The target is Cmr5, a bacterial CRISPR type III-B/RAMP module-associated protein: MIAGLEQGRARYAYDCARQGKELQASKEYKSYAKKIPTLIKTNGLGATVAFIAAKKKDDPNKKEYAYKLIYDQLTQWLVARGLVARGKELVDAIISLDSFSYRMVTVEVLALFKWVSRFAEGLIEGVADD

The starting binder is a nanobody, numbered sequentially along its chain: QVKLEESGGGSVQTGGSLRLTCAASGRTLSTLAVGWFRQAPGKEREFVSGINPLGDPMGYADSVKGRFTISRDNAKNTVDLQMNSLKPEDTAIYYCAAAYVNLKSWKPDYLNYWGQGTQVTVSS

All structures and binding effects here are computed predictions, and nothing has been measured.

Q: Is D109S, in the binder's CDR3, worth pursuing for binding?

A: Not for binding, which is predicted to stay about the same. Aspartate and serine both just graze the target's P60, suggesting this position contributes little. Binder K104 no longer sits near the similarly charged target K56, with no evident benefit. The starting design remains the template for the next step.

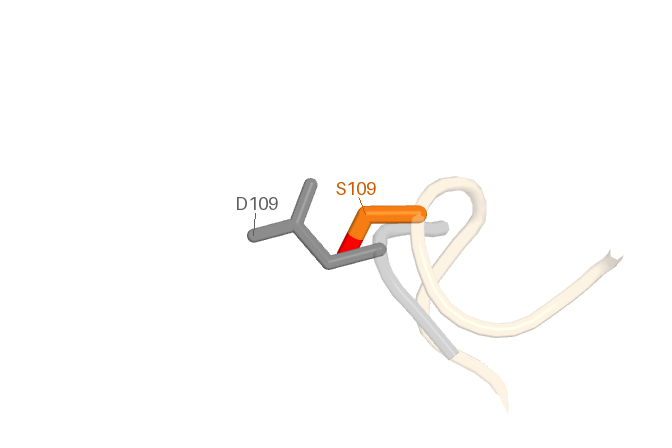
Close-up of D109S, with no target residue near enough to draw; in the close-ups, old side chains are gray, new ones orange and target residues blue. Each close-up shows one of several predicted models, with close polar atoms joined by dashes; the discussion ignores those that don't recur across predictions.

Q: Compare R27S, in CDR1, with the template: which binds more tightly?

A: The template, by a wide predicted margin. Binder R27 lies near the target's R18, so removing one positive charge might seem helpful, yet the serine variant has no reliable modelled placement on the target. The contacts don't explain this loss.

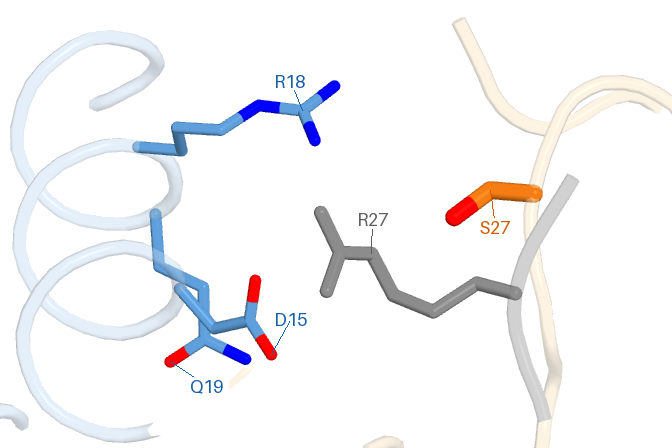
Close-up of R27S with target D15, R18 and Q19.

Q: Y100R in CDR3: good idea or bad idea for binding?

A: Bad idea; predicted binding drops sharply. The tyrosine rests against the target's Q19 and E22 and hydrogen-bonds to E22. Arginine could in principle pair with that glutamate, but no convincing complex emerges. Perhaps this helical surface prefers an uncharged side chain that can lie against it.

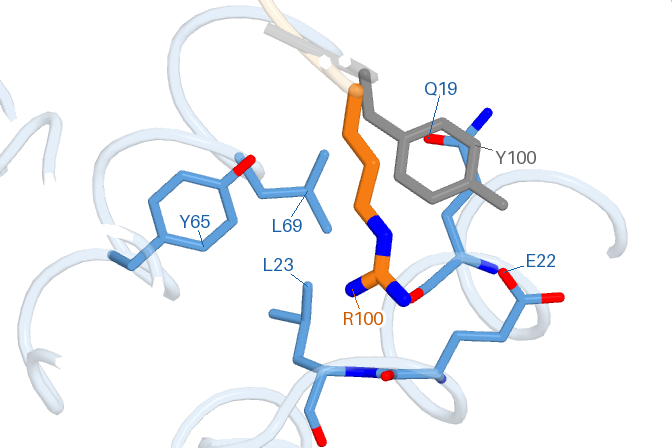
Close-up of Y100R with target Q19, E22, L23, Y65 and L69.

Q: Is the CDR3 combination V101R/Y110R/Y113G worth pursuing?

A: No, it is predicted to bind far worse. In the template, V101 nestles against the target's Y65, K68 and L69, Y110 covers its D58–P60 loop, and Y113 hydrogen-bonds to its E22. The variant's position is too uncertain to trace contacts, and with three interacting side chains replaced together, none can take the blame alone.

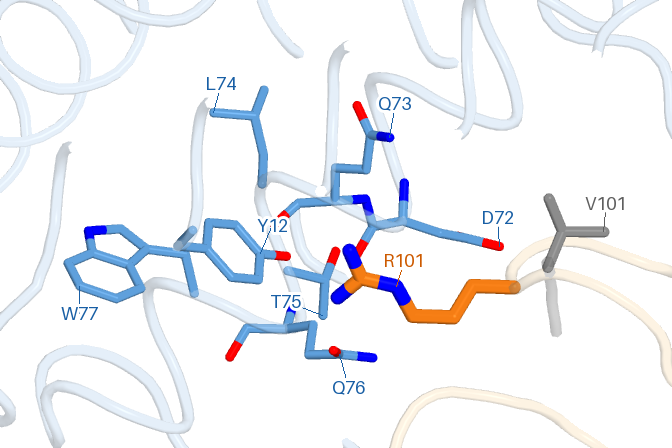
Close-up of V101R with target residues including D72, T75 and Q76.

Q: Which binds more tightly, Y110I or the template?

A: The template is predicted to, by far. The binder's tyrosine lies across target D58, D59 and P60, while the isoleucine variant finds no dependable binding position. Aromatic rings often stack well against proline, and a shorter, branched side chain probably cannot supply that flat face.

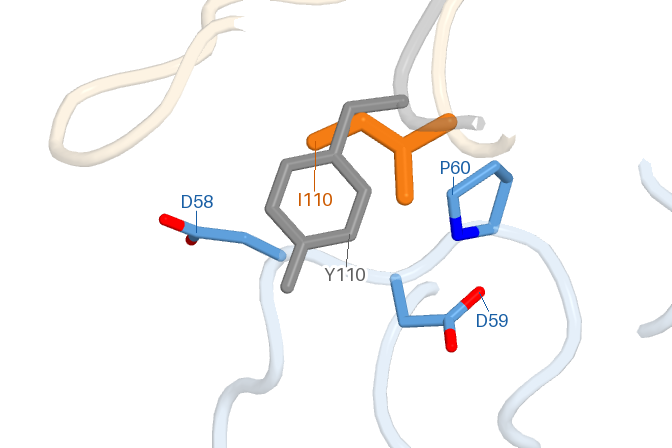
Close-up of Y110I with target D58, D59 and P60.

Q: What about Y110K: good idea or bad idea?

A: Bad idea, with a large fall in expected affinity. Lysine touches the target's D58 and forms a salt bridge with it, but gives up tyrosine's contacts with D59 and P60. Binder L54 also picks up target V79. Apparently, an ion pair on this acidic loop is a poor trade for broad coverage.

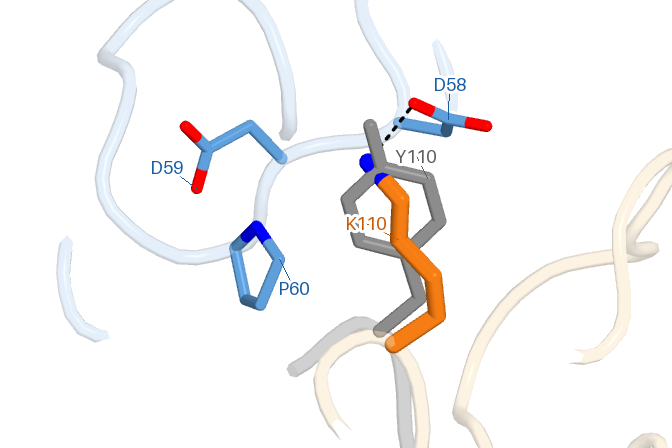
Close-up of Y110K with target D58, D59 and P60.

Q: Is Y110F worth pursuing?

A: No, it is modelled to bind worse, though less dramatically than the isoleucine or lysine variants. Phenylalanine keeps the contacts with target D58, D59 and P60, so these don't explain the decline. The missing hydroxyl may suit the polar surroundings, although no specific hydrogen bond is identified for it.

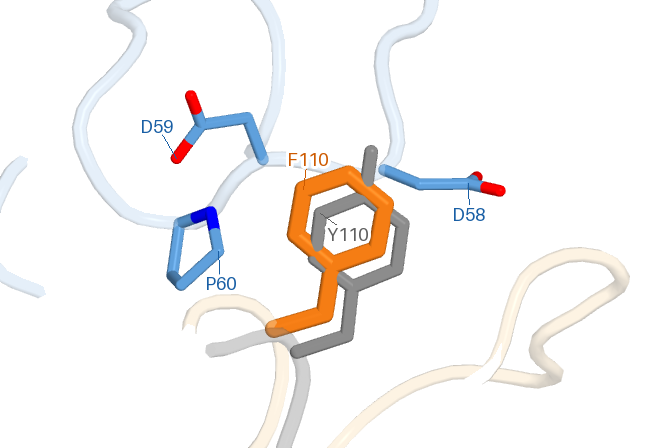
Close-up of Y110F with target D58, D59 and P60.

Q: Compare P53R/K104R/Y110F with the template: which holds on better?

A: The template, and the predicted gap is large. Its P53, in CDR2, makes a backbone hydrogen bond to target R86, and its K104, in CDR3, sits near target K56. The variant cannot be placed with any certainty. Y110F already costs something alone, and putting arginines near two positive target residues may add to the damage.

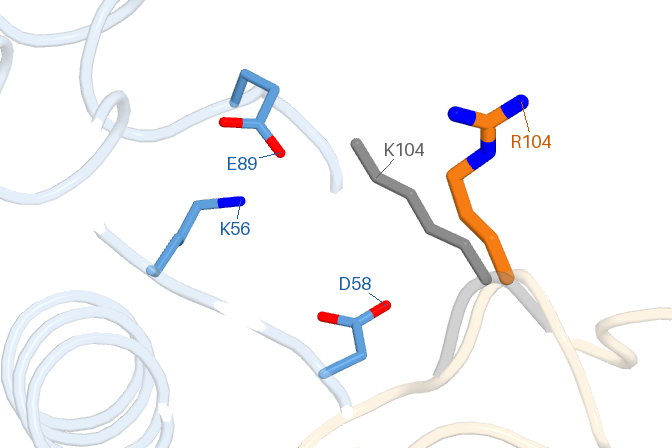
Close-up of K104R with target K56, D58 and E89.

Q: G55P/V101A/Y110W: good idea or bad idea?

A: Bad idea; computed binding is much weaker. In CDR2, binder position 55 trades a glancing touch on target R86 for packing against Q76. Tryptophan keeps the D58–P60 contacts, but alanine reaches only Y65, losing valine's hold on K68 and L69. Binder K104 also loses its proximity to target K56. The thinner packing at 101 is a plausible cause, though this step doesn't isolate it.

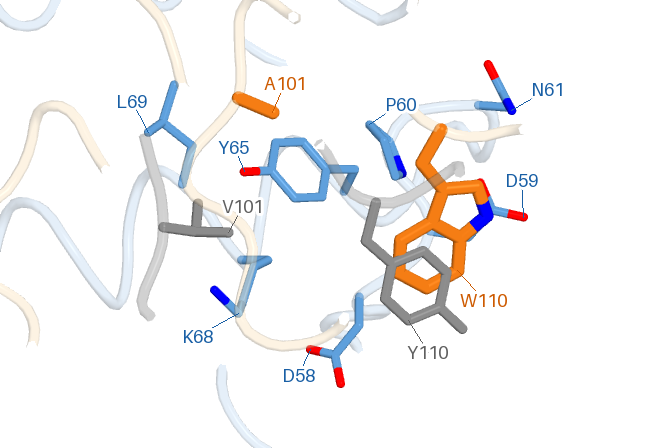
Close-up of Y110W and V101A with target residues including D58, D59, P60, Y65, K68 and L69.

Q: Is L54F/Y100L, spanning CDR2 and CDR3, worth pursuing?

A: Yes, it is predicted to bind better, and it becomes the template. L54 lay against target T75 and Q76, with a backbone hydrogen bond to G87. F54 instead spans Q76, V79 and R86, with a backbone hydrogen bond to R86. Binder T31 gains a backbone hydrogen bond to target Q76.

Meanwhile, L100 keeps target Q19 but loses tyrosine's packing and hydrogen bond with E22. The larger ring at 54 plausibly suits valine and the nonpolar stretch of arginine, but either mutation, or both, could be responsible.

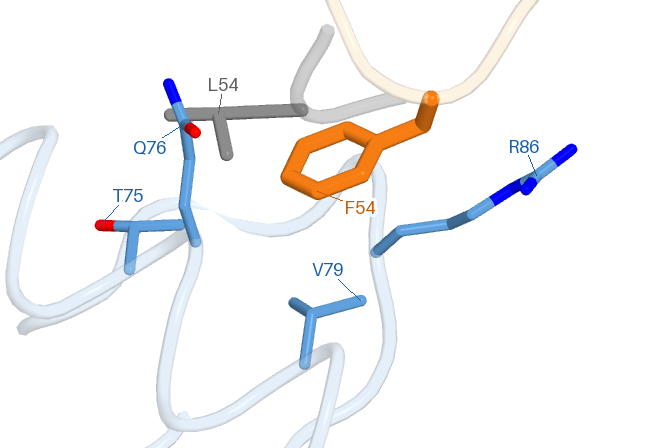
Close-up of L54F with target T75, Q76, V79 and R86.

Q: Between A99S, in CDR3, and the new template, which binds more tightly?

A: The A99S variant, according to the prediction, so it is carried forward. Alanine has no persistent target contact, and serine only brushes the target's Y65. That is too little to explain the gain, though the added hydroxyl might help settle the binder's loop.

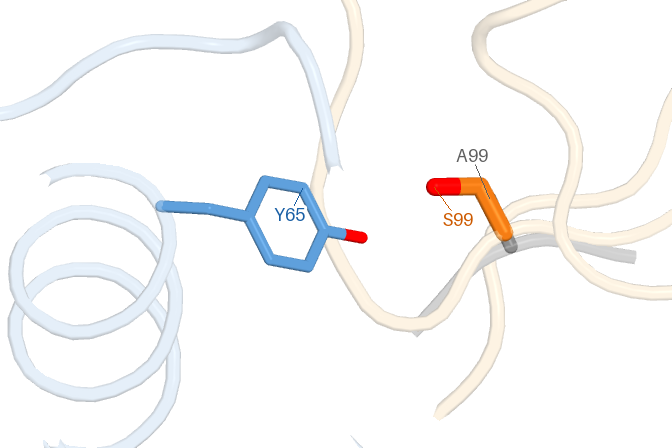
Close-up of A99S with target Y65.

Q: P53S in CDR2: good idea or bad idea?

A: Neither, really; predicted binding holds steady. In the current template, proline leans against the target's Q76, and serine replaces that with a hydrogen bond to the same residue. The two interactions seem about equally useful, and the template keeps its proline.

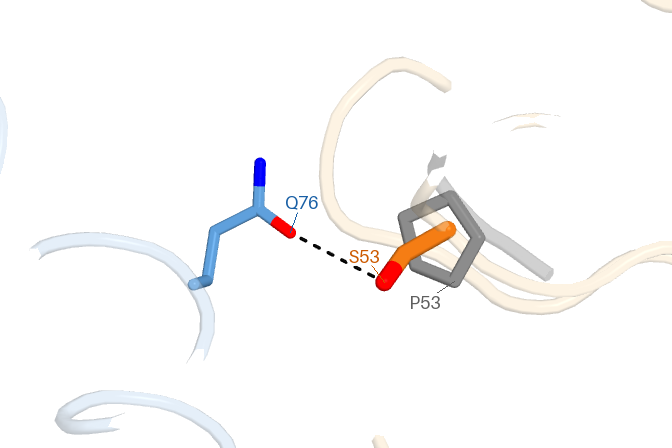
Close-up of P53S with target Q76.

Q: Is F54E/S99L/Y110H worth pursuing?

A: No, expected binding is far weaker, and no trustworthy complex forms. The mutations replace the ring against target Q76, V79 and R86, the small serine beside target Y65, and the tyrosine over target D58–P60. Glutamate might have paired with R86, but it lacks phenylalanine's nonpolar surface. The individual costs cannot be separated.

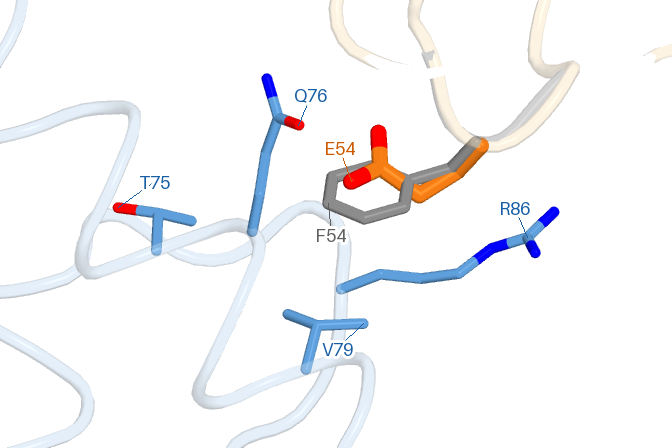
Close-up of F54E with target T75, Q76, V79 and R86.

Q: Compare L29I/P53S with the template: which binds more tightly?

A: Neither; their predicted binding looks equivalent, so the template stays. Binder position 29, in CDR1, makes no lasting target contact as leucine or isoleucine. S53 again swaps packing for a hydrogen bond to target Q76. Binder T31 gains packing against Q76, and F54 against target T75, without a clear payoff.

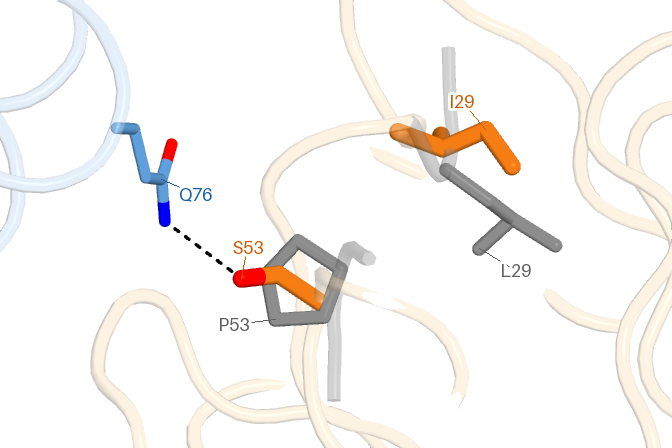
Close-up of P53S and L29I with target Q76.

Q: L32Y/P53S/M58T, across CDR1 and CDR2: good idea or bad idea?

A: Good idea; predicted affinity rises, and all three mutations are kept. Y32 just reaches the target's Q19, where leucine had no steady partner. Neither methionine nor threonine at binder position 58 holds a target contact.

The S53 hydrogen bond and the extra T31 and F54 packing recur, but they also appeared in the previous step without a gain. That points toward L32Y, M58T or the combination, perhaps through loop shape, since the contacts offer little explanation.

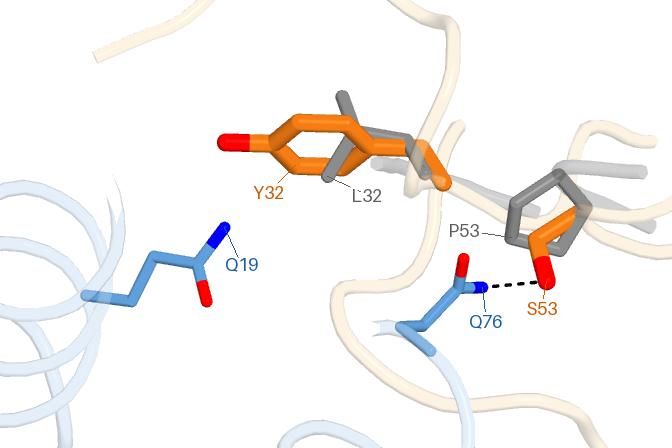
Close-up of P53S and L32Y with target Q19 and Q76.

The best design overall is this last one, L32Y/P53S/L54F/M58T/A99S/Y100L relative to the start. It is predicted to bind far better than the original, with a confidently modelled interface.

Its sequence is: QVKLEESGGGSVQTGGSLRLTCAASGRTLSTYAVGWFRQAPGKEREFVSGINSFGDPTGYADSVKGRFTISRDNAKNTVDLQMNSLKPEDTAIYYCAASLVNLKSWKPDYLNYWGQGTQVTVSS

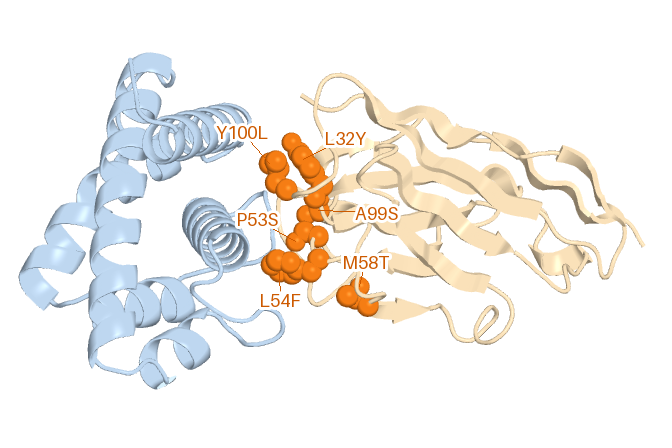
The final complex, with the target pale blue, the binder pale orange and side chains that differ from the start shown as orange spheres.

So what does Cmr5 want from a binder? In CDR3, the predictions favor tyrosine at 110 over the target's D58–P60 loop, valine at 101 against Y65, K68 and L69, and a small serine at 99. Leucine at 100 serves against target Q19, at least alongside F54. Binder N102 supplies backbone hydrogen bonding with target K68 and D72, while N112 and Y113 hydrogen-bond to Y65 and E22, respectively.

In CDR2, the favored design lays an aromatic F54 across target T75, Q76, V79 and R86, with binder D56 forming a salt bridge to R86. Either proline or serine at 53 suits target Q76. In CDR1, it keeps R27 despite the nearby positive charge, and carries Y32, introduced together with T58 in CDR2.

The predictions argue against serine at 27, arginine at 100, and swapping Y110 for isoleucine, lysine or even phenylalanine. Above all, they discourage trading a well-packed side chain for a charged one simply because the target offers an opposite charge nearby.